# Fitting a nanobody to an HNH endonuclease

A binder at this site faces a mixed chemical problem. It must cover greasy tryptophan and leucine side chains, accommodate nearby lysines and arginines, and replace the hydrogen bonds that exposed loop backbone would otherwise make with water. The target is an HNH endonuclease from Streptomycetaceae, possibly a single domain of it, and the binder is a 112-residue nanobody. All structures and outcomes here come from a structural model, so they are plausible predictions that no experiment has checked.

Target sequence: MKRPGNVLTAVLAAHGGRCACHGACGKTHTGDDERCNATHSAKNKPLLAAPQTPHASEVQNAAAPLAELRPWCWACWRDALAAERARVSEQRSQELADMQIDLFDIGTDTAA

Starting nanobody: EVQLVESGGGLVQAGGSLRLSCVASGITIEYYPIAWYRQPPGNERDWVATIYGGDTNYADSVKGRFTVSRDNAKNTLYLQMNSLEPEDTATYYCWDLDNDIWGQGTLVTVSS

Predicted starting complex, target first:
């Protein structure tokens, strides 16, 4: 499902003009409610509309419905996305390693 | 090593149109937030538009008149400016939010 244009306006109206990151970026935020203090500025640096929980896939992030979008500063979103991609990469590596062990065990039993 | 180069500025009559280009190297613009900003003579830089992923977002002052598009094969961002007004006179910049890198700017002058 493709989102309508200018979604940032709707996200700011629904959620306020402050970055929604509570530490998914890996940093400890020391502001009020332990949340990033970056704010949307029409004069300086706009926030971005992106899913509350990053997906490793660009297609999934682009397809996320409007209701899941939150305001993000780029620094927090970039780092949160990188953390999710690292988590998925590690999970895949572990799954592949587990499959190698299973194949070895099957072969050993057969040889016995 | 990220570099952004704007072009396409010039003198145009009020009500006219102009298309600006921003050619990027050192990054793949498809994956990063890139913004257009403008600096009117004697004033601060103002946000014009941002493109990230499948979303484009515009400042209220240019909605309906300006359109951002991207050619990923040429790693180039475009700003199509229609119904130009003297108040659109400014130096236009593209900006890579990730690396905090600005282009050199391209001057647009709109005469009445």
């Amino acid at each position: 499902m493709k989102r309508p244009g200018n979604v940032l306006t709707a996200v700011l109206a629904a959620h306020g003009g402050r970055c929604a990151c509570h530490g998914a970026c890996g940093k400890t935020h020391t502001g009020d409610d332990e949340r990033c203090n970056a704010t949307h500025s029409a004069k300086n640096k706009p926030l971005l509309a992106a899913p509350q929980t990053p997906h490793a896939s660009e297609v999934q992030n682009a397809a996320a419905p409007l209701a899941e979008l939150r305001p993000w500063c780029w620094a927090c979103w970039r780092d949160a996305l990188a953390a999710e991609r690292a988590r998925v990469s590690e999970q895949r590596s572990q799954e592949l390693a587990d499959m190698q062990i299973d194949l070895f065990d099957i072969g050993t039993d057969t040889a016995a | 090593e990220v570099q952004l180069v704007e072009s396409g500025g010039g003198l145009v009559q009020a009500g006219g149109s102009l298309r600006l280009s921003c050619v990027a190297s050192g990054i793949t613009i498809e994956y990063y937030p890139i913004a257009w900003y403008r600096q009117p003579p004697g004033n601060e830089r103002d946000w014009v538009a941002t493109i990230y992923g499948g979303d484009t977002n515009y400042a209220d002052s240019v909605k309906g008149r300006f359109t951002v598009s991207r050619d990923n094969a040429k790693n180039t961002l475009y700003l199509q400016m229609n119904s130009l007004e003297p108040e659109d006179t400014a130096t236009y910049y593209c900006w890579d939010l990730d690396n905090d890198i600005w282009g050199q700017g391209t001057l647009v002058t709109v005469s009445s």

Residues are numbered sequentially along each chain, without an antibody numbering scheme. Substitutions are always in the binder, and each step is compared with the baseline, the best design so far.

## The loops around the target's Leu48 and Trp74

Step 1 makes p.Tyr32Trp in CDR1, where the binder's tyrosine rests against target Trp74. Predicted affinity is much lower, and the model cannot place the binder with confidence, so there are no new contacts to read. The larger indole may not fit where the phenol does.

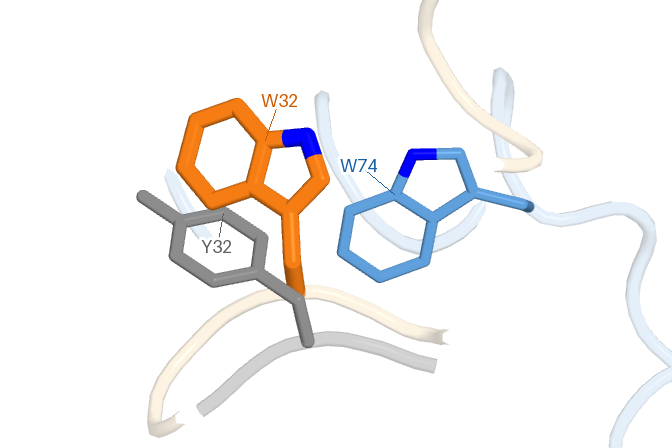
The p.Tyr32Trp substitution beside target Trp74, with the old side chain gray, the new one orange and target residues blue. These views use one predicted model apiece and draw its polar contacts as dashes; the text follows the consensus of the predictions, so the two can differ.

Step 2 pairs p.Tyr52Phe in CDR2 with p.Leu97Trp in CDR3. The binder's Tyr52 lies against target Leu48, Trp74 and Trp77 and hydrogen-bonds to Trp77, while its Leu97 only grazes Trp74. The pair gives far lower predicted affinity and no reliable binding mode. Either the missing hydroxyl or the added bulk could be responsible.

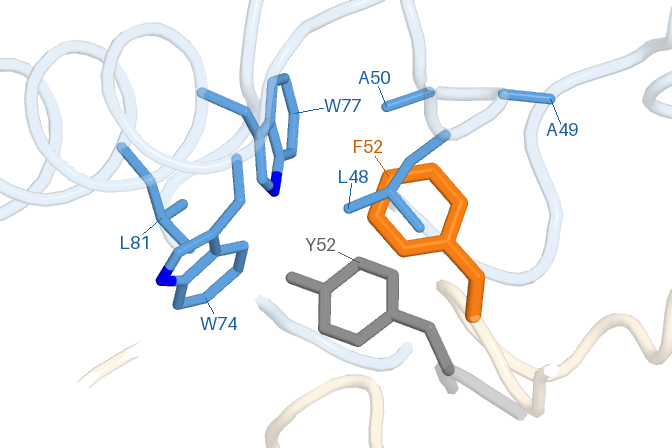
Overlay of p.Tyr52Phe near target Leu48, Trp74 and Trp77.

Step 3 combines p.Pro33Leu and p.Asn57Gln. The CDR1 proline contacts target Leu48 and Trp74, and the CDR2 asparagine meets target Asn6 and Leu8 while hydrogen-bonding to the backbone of Val7 and Leu8. Predicted affinity drops sharply, leaving the complex poorly defined. Leucine gives up proline's rigidity and glutamine moves the amide outward, but their effects cannot be separated.

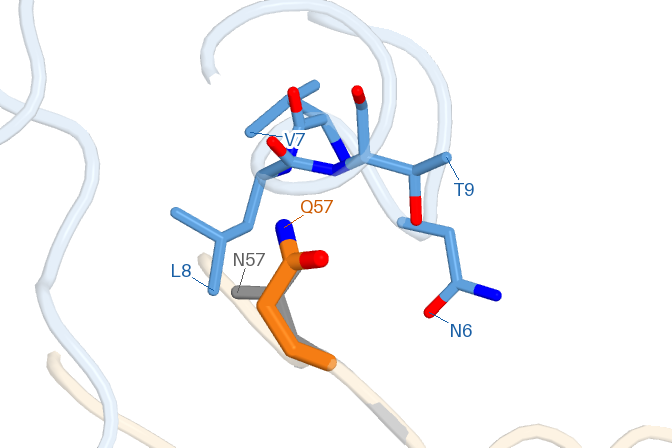
Overlay of p.Asn57Gln along target Asn6 to Thr9.

In step 4, p.Pro33Ala alone replaces the ring that touches target Leu48 and Trp74. Predicted affinity is much lower, with no dependable placement. Alanine is unlikely to cause crowding, so proline probably supplies useful nonpolar surface, a constrained loop shape, or both.

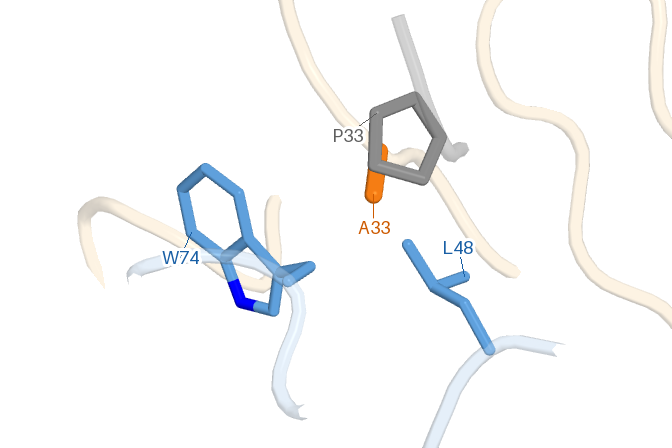
The p.Pro33Ala substitution beside target Leu48 and Trp74.

Step 5 introduces p.Tyr52Asp and p.Asp98Val. The tyrosine covers the target's leucine and tryptophan patch, while the CDR3 aspartate contacts and hydrogen-bonds to target Trp74 and forms a salt bridge with Arg78. The result is far lower predicted affinity and an uncertain complex. Putting a charge against a greasy surface and removing a salt bridge are both plausible costs.

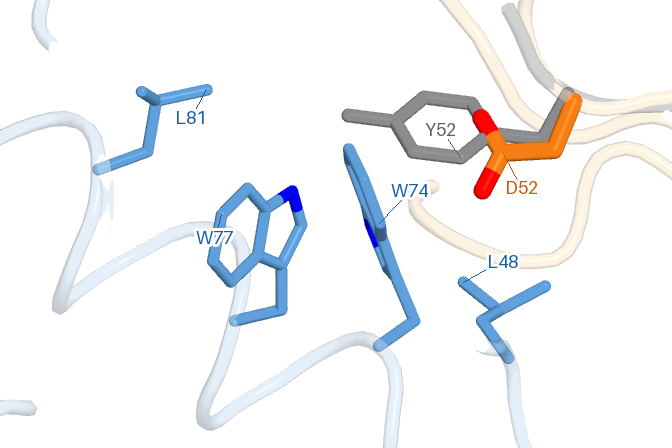
Overlay of p.Tyr52Asp near target Leu48, Trp74, Trp77 and Leu81.

Step 6 makes p.Tyr52Leu on its own, at the same contact with target Leu48, Trp74 and Trp77. Predicted affinity falls steeply, and no convincing arrangement emerges. Hydrophobicity alone seems insufficient, since leucine lacks tyrosine's flat ring, reach and hydroxyl.

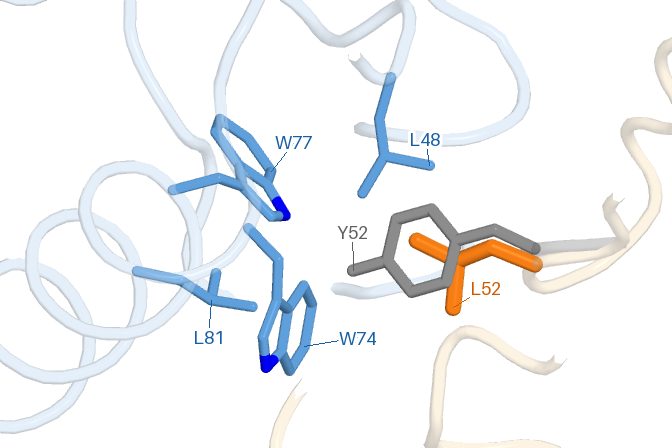
Overlay of p.Tyr52Leu among target Leu48, Trp74 and Trp77.

## CDR2 and the target's N-terminal segment

Step 7 makes p.Tyr58His, at a binder residue whose backbone hydrogen-bonds to target Asn6. Predicted affinity is much higher, and this design becomes the baseline. His58 keeps no persistent contact with the target, so direct contacts do not explain the gain. The smaller ring might influence how CDR2 sits, and several other binder residues do show altered contacts in this baseline.

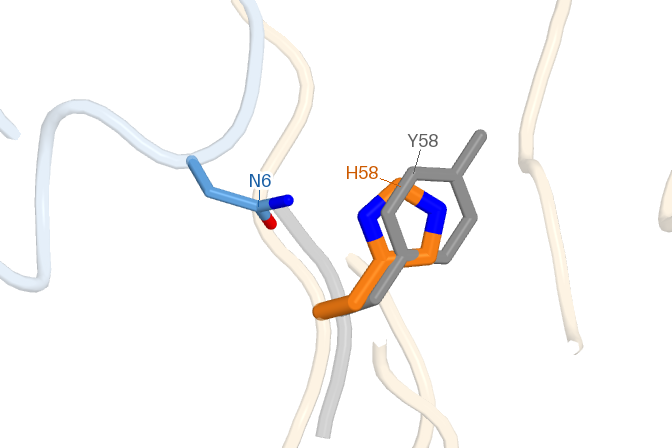
The p.Tyr58His substitution near target Asn6.

Step 8 applies p.Asn57Ser to the His58 baseline, in which the asparagine leans on target Leu8. Predicted affinity is far lower. Serine still touches Leu8, so the contacts offer little explanation, although the shorter side chain may fit less snugly in this particular arrangement.

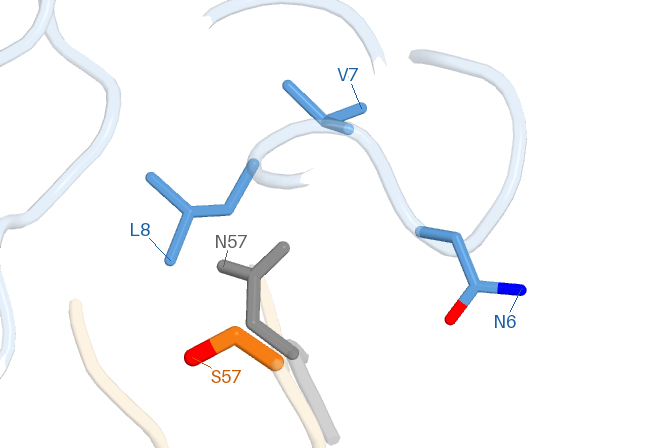
The p.Asn57Ser substitution beside target Asn6, Val7 and Leu8.

Step 9 brings together p.Gly54Glu and p.Thr56Asn in CDR2. The glycine just brushes target Arg3, and the threonine has no lasting partner. A large fall in predicted affinity follows, without a trustworthy pose. Glutamate might seem suited to a nearby arginine, but glycine allows backbone angles that other residues resist. Its loss may distort the turn, though the threonine change could also contribute.

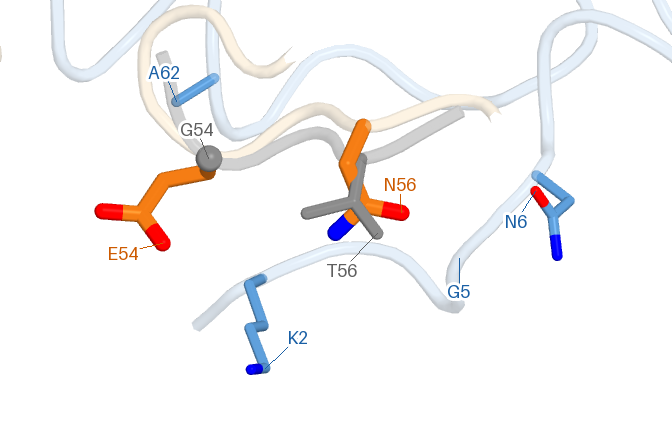
Overlay of p.Gly54Glu and p.Thr56Asn near target Lys2, Gly5, Asn6 and Ala62.

## The central patch and its margins

Step 10 makes p.Tyr31Asn and p.Tyr52Trp. In the baseline, the CDR1 tyrosine lies against target Glu58 and the CDR2 tyrosine against target Leu48. Predicted affinity is much lower, and the binder's position becomes uncertain. One contact loses a ring while the other must take a larger one, and either could spoil the fit.

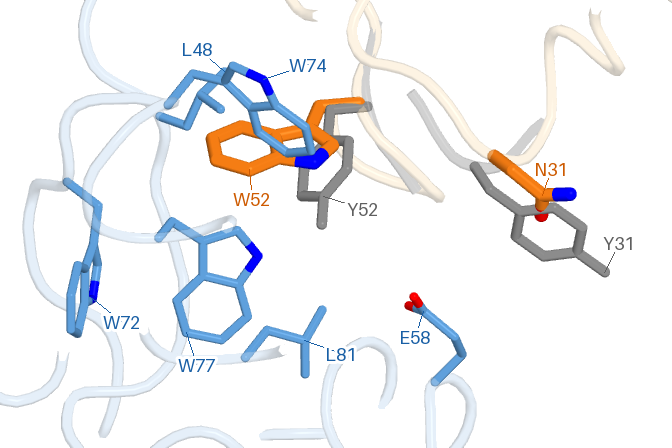
Overlay of p.Tyr31Asn and p.Tyr52Trp with target Leu48, Glu58, Trp74 and Trp77.

Step 11 alters CDR3 with p.Trp95Gln and p.Asp98Trp. The tryptophan now has no consistent target contact, and the aspartate only skims target Arg78. Together they leave predicted affinity far lower and the complex unresolved. Trp95 may support the binder's own loop, or an indole at position 98 may be too bulky.

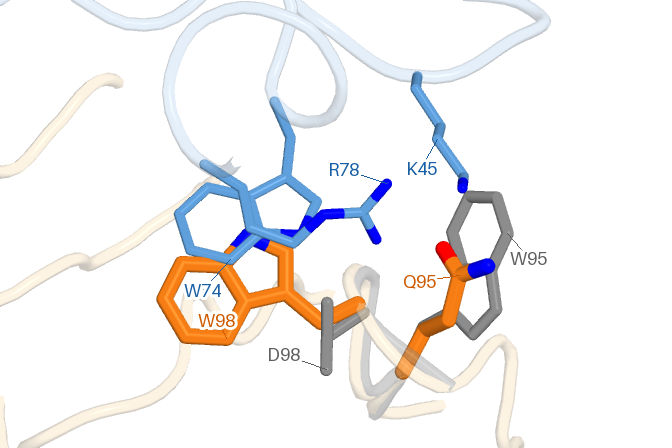
Overlay of p.Trp95Gln and p.Asp98Trp near target Lys45, Trp74 and Arg78.

Step 12 couples p.Pro33Ile, at the contact with target Leu48, to p.Trp95Tyr, where the old residue has no regular partner. Predicted affinity declines greatly, and no pose is well supported. This fits the need for proline suggested by step 4, though the smaller aromatic at position 95 may share the blame.

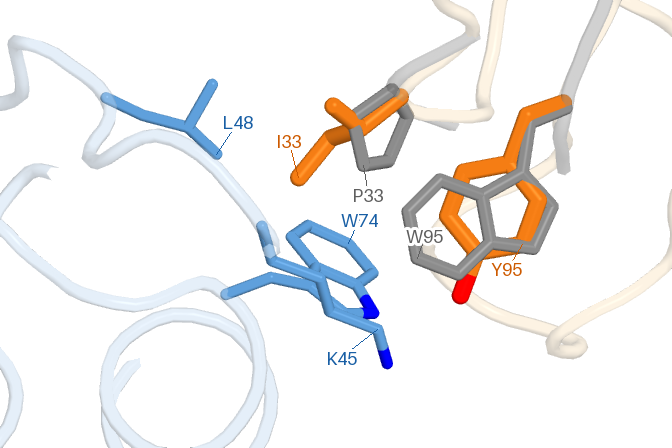
Overlay of p.Pro33Ile and p.Trp95Tyr near target Lys45, Leu48 and Trp74.

Step 13 makes p.Tyr52Ile and p.Asp100Glu. The tyrosine touches target Leu48, while the CDR3 aspartate makes no sustained contact. Much lower predicted affinity comes with an unsettled binding mode. Given leucine's result at position 52, isoleucine is the likelier cause, but the longer acid is not tested separately.

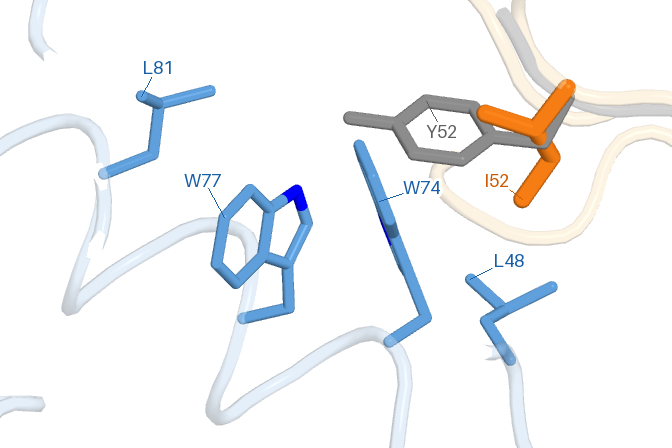
Overlay of p.Tyr52Ile near target Leu48, Trp74 and Trp77.

Step 14 makes p.Thr56Arg at a CDR2 position with no stable target contact. Predicted affinity is essentially unchanged, so the baseline keeps threonine. The arginine's backbone hydrogen-bonds to the backbone of target Asn6. Such a bond needs no particular side chain, which may explain why so large a change is tolerated.

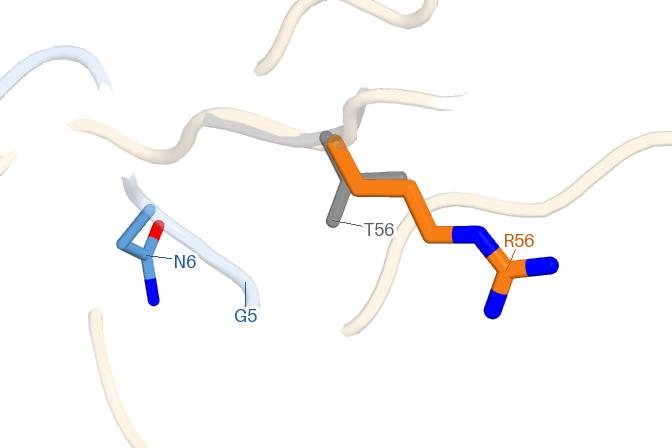
The p.Thr56Arg substitution beside target Gly5 and Asn6.

Step 15 joins p.Tyr32Asp with p.Leu97Phe. The tyrosine has no enduring target contact in this baseline, and the leucine lightly touches target Trp74. Predicted affinity ends up far lower, with no credible placement. Tyr32 may help shape CDR1, or position 97 may lack room for a ring.

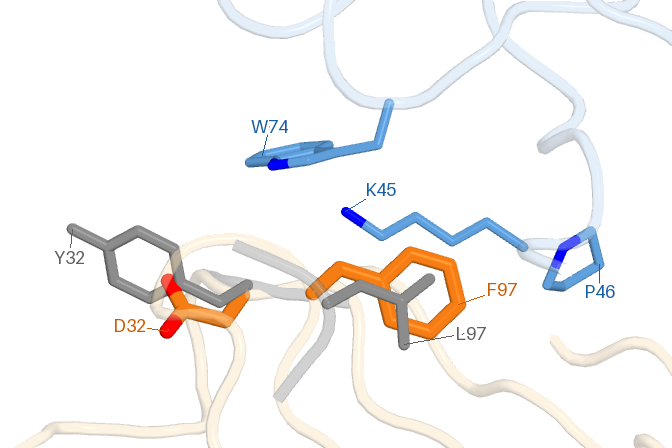
Overlay of p.Tyr32Asp and p.Leu97Phe near target Lys45, Pro46 and Trp74.

## The polar rim

Step 16 removes negative charge through p.Asp55Gly and p.Asp100Asn. The binder's Asp55 sits against target Val7, while its Asp100 has no fixed partner. Predicted affinity is much lower, and the model fails to settle on a complex. Acids may suit this arginine- and lysine-bearing site, and glycine could also loosen CDR2.

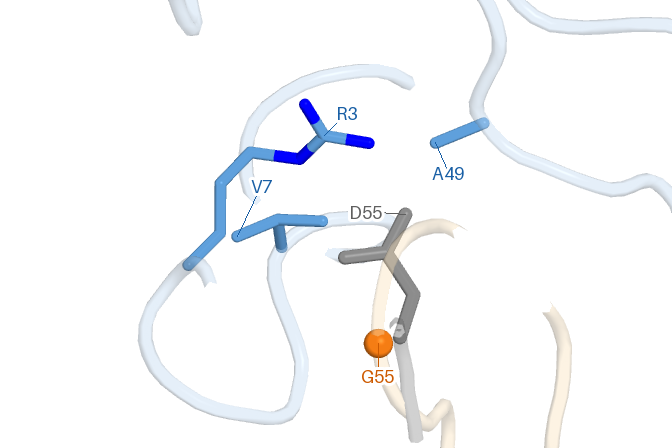
Overlay of p.Asp55Gly near target Arg3, Val7 and Ala49.

Step 17 makes p.Tyr31Trp, at the contact with target Glu58, along with p.Asp100Val, at the unpartnered aspartate. Predicted affinity suffers a large drop, and the pose is unreliable. The bigger ring may crowd the target helix, or the lost charge may matter even without a direct contact.

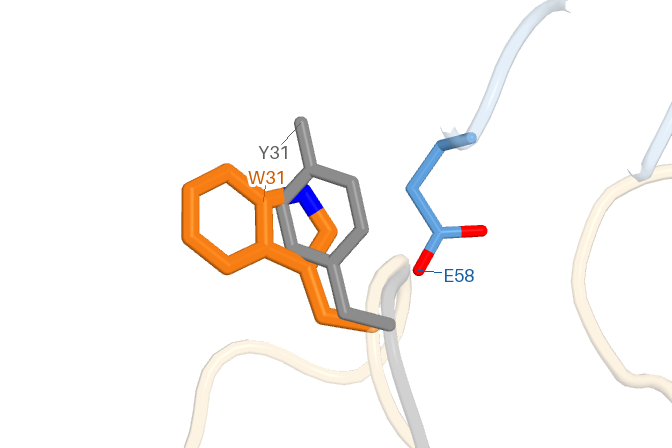
Overlay of p.Tyr31Trp beside target Glu58.

Step 18 combines p.Asn57Ser with p.Asp98Asn. The old asparagine rests on target Leu8, and the old aspartate makes only glancing contact with target Arg78. Predicted affinity is higher, and both substitutions enter the baseline.

The binder shifts position. Its Ser57 hydrogen-bonds to target Asn6 and the backbone of Leu8, and its Asn98 hydrogen-bonds to target Trp77. In the framework, Tyr37 gains contact with target Asn44, Asp46 settles against Lys43, and Trp47 forms a backbone hydrogen bond with Lys43. Meanwhile, the binder's Trp47 leaves target Ala42 and its Tyr52 leaves Leu48.

Serine alone lowers predicted affinity in step 8, so Asn98 makes the difference when Ser57 is present, perhaps by favoring a pose in which the short hydroxyl finds partners. Whether Asn98 would help alone is unknown.

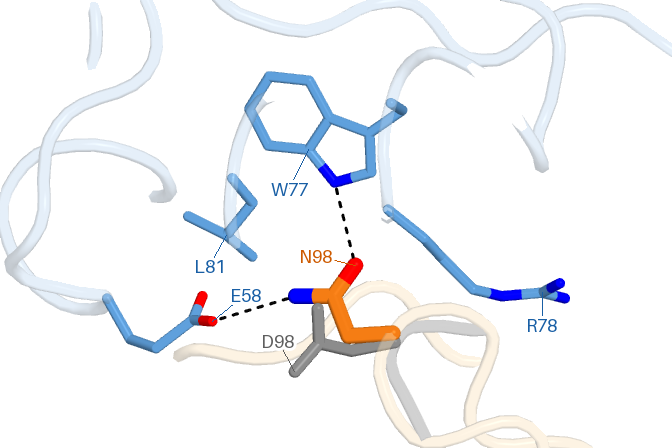
Overlay of p.Asp98Asn with target Glu58, Trp77, Arg78 and Leu81.

Step 19 makes p.Tyr52Ser and p.Gly53Val. The tyrosine now lies against target Ala50, Asn61 and Ala62, with the glycine just reaching Ala62. Predicted affinity is far lower, and no clear binding mode remains. Serine probably leaves a gap, while valine may crowd the target or strain the turn.

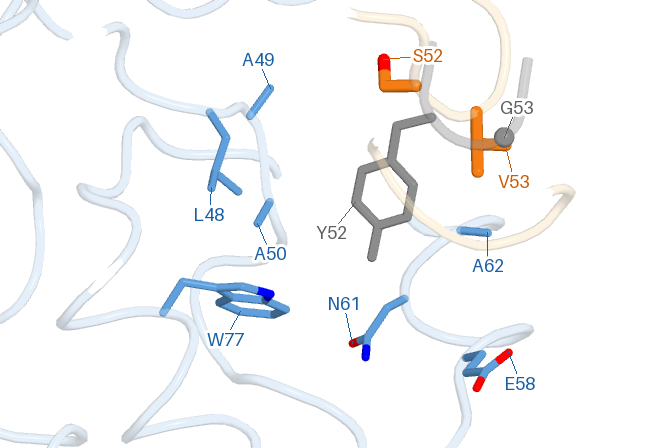
The p.Tyr52Ser and p.Gly53Val substitutions near target Ala50, Asn61 and Ala62.

## The assembled interface

The best design is the baseline from step 18, carrying p.Asn57Ser, p.Tyr58His and p.Asp98Asn. Its predicted affinity is much higher than that of the starting nanobody, and its interface is modelled with confidence.

Final nanobody: EVQLVESGGGLVQAGGSLRLSCVASGITIEYYPIAWYRQPPGNERDWVATIYGGDTSHADSVKGRFTVSRDNAKNTLYLQMNSLEPEDTATYYCWDLNNDIWGQGTLVTVSS

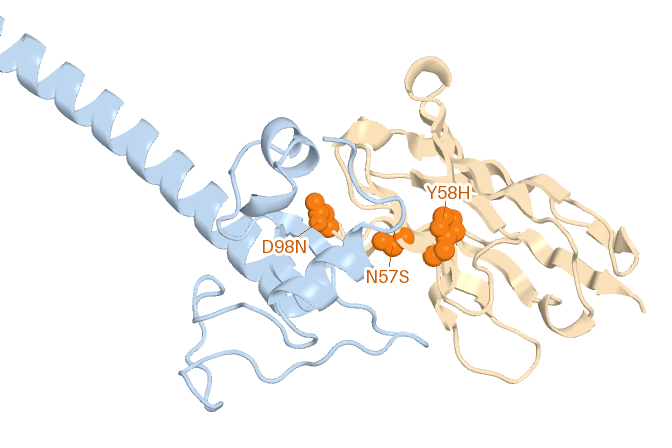
The final complex, with the target pale blue, the binder pale orange and side chains that differ from the start as orange spheres.

The predictions favor a closely fitted nonpolar center. The binder's Pro33 and Leu97 cover target Leu48, and its Tyr37, Trp95 and Leu97 surround target Trp74. Binder Tyr31 and Tyr32 meet the helix at target Glu58, while Tyr52 lies against target Ala50, Asn61 and Ala62.

Around that center, they favor well-placed polar groups. The binder's Asp46, Asp55 and Asp100 pair with target Lys43, Arg3 and Arg78, respectively, and its backbone at Trp47 and Thr56 bonds to target backbone. Position 56 also tolerates arginine. A short hydroxyl at binder position 57 is favored when accompanied by a neutral amide at 98, and histidine is preferred to tyrosine at 58 despite having no lasting target contact.

The changes to avoid most clearly are enlarging the binder's Tyr32, replacing its Pro33 or Tyr52, and introducing Ser57 alone. Paired substitutions also caution, less directly, against aromatic bulk at positions 97 and 98, removing the acids at 55 and 100, and adding side chains to the CDR2 glycines.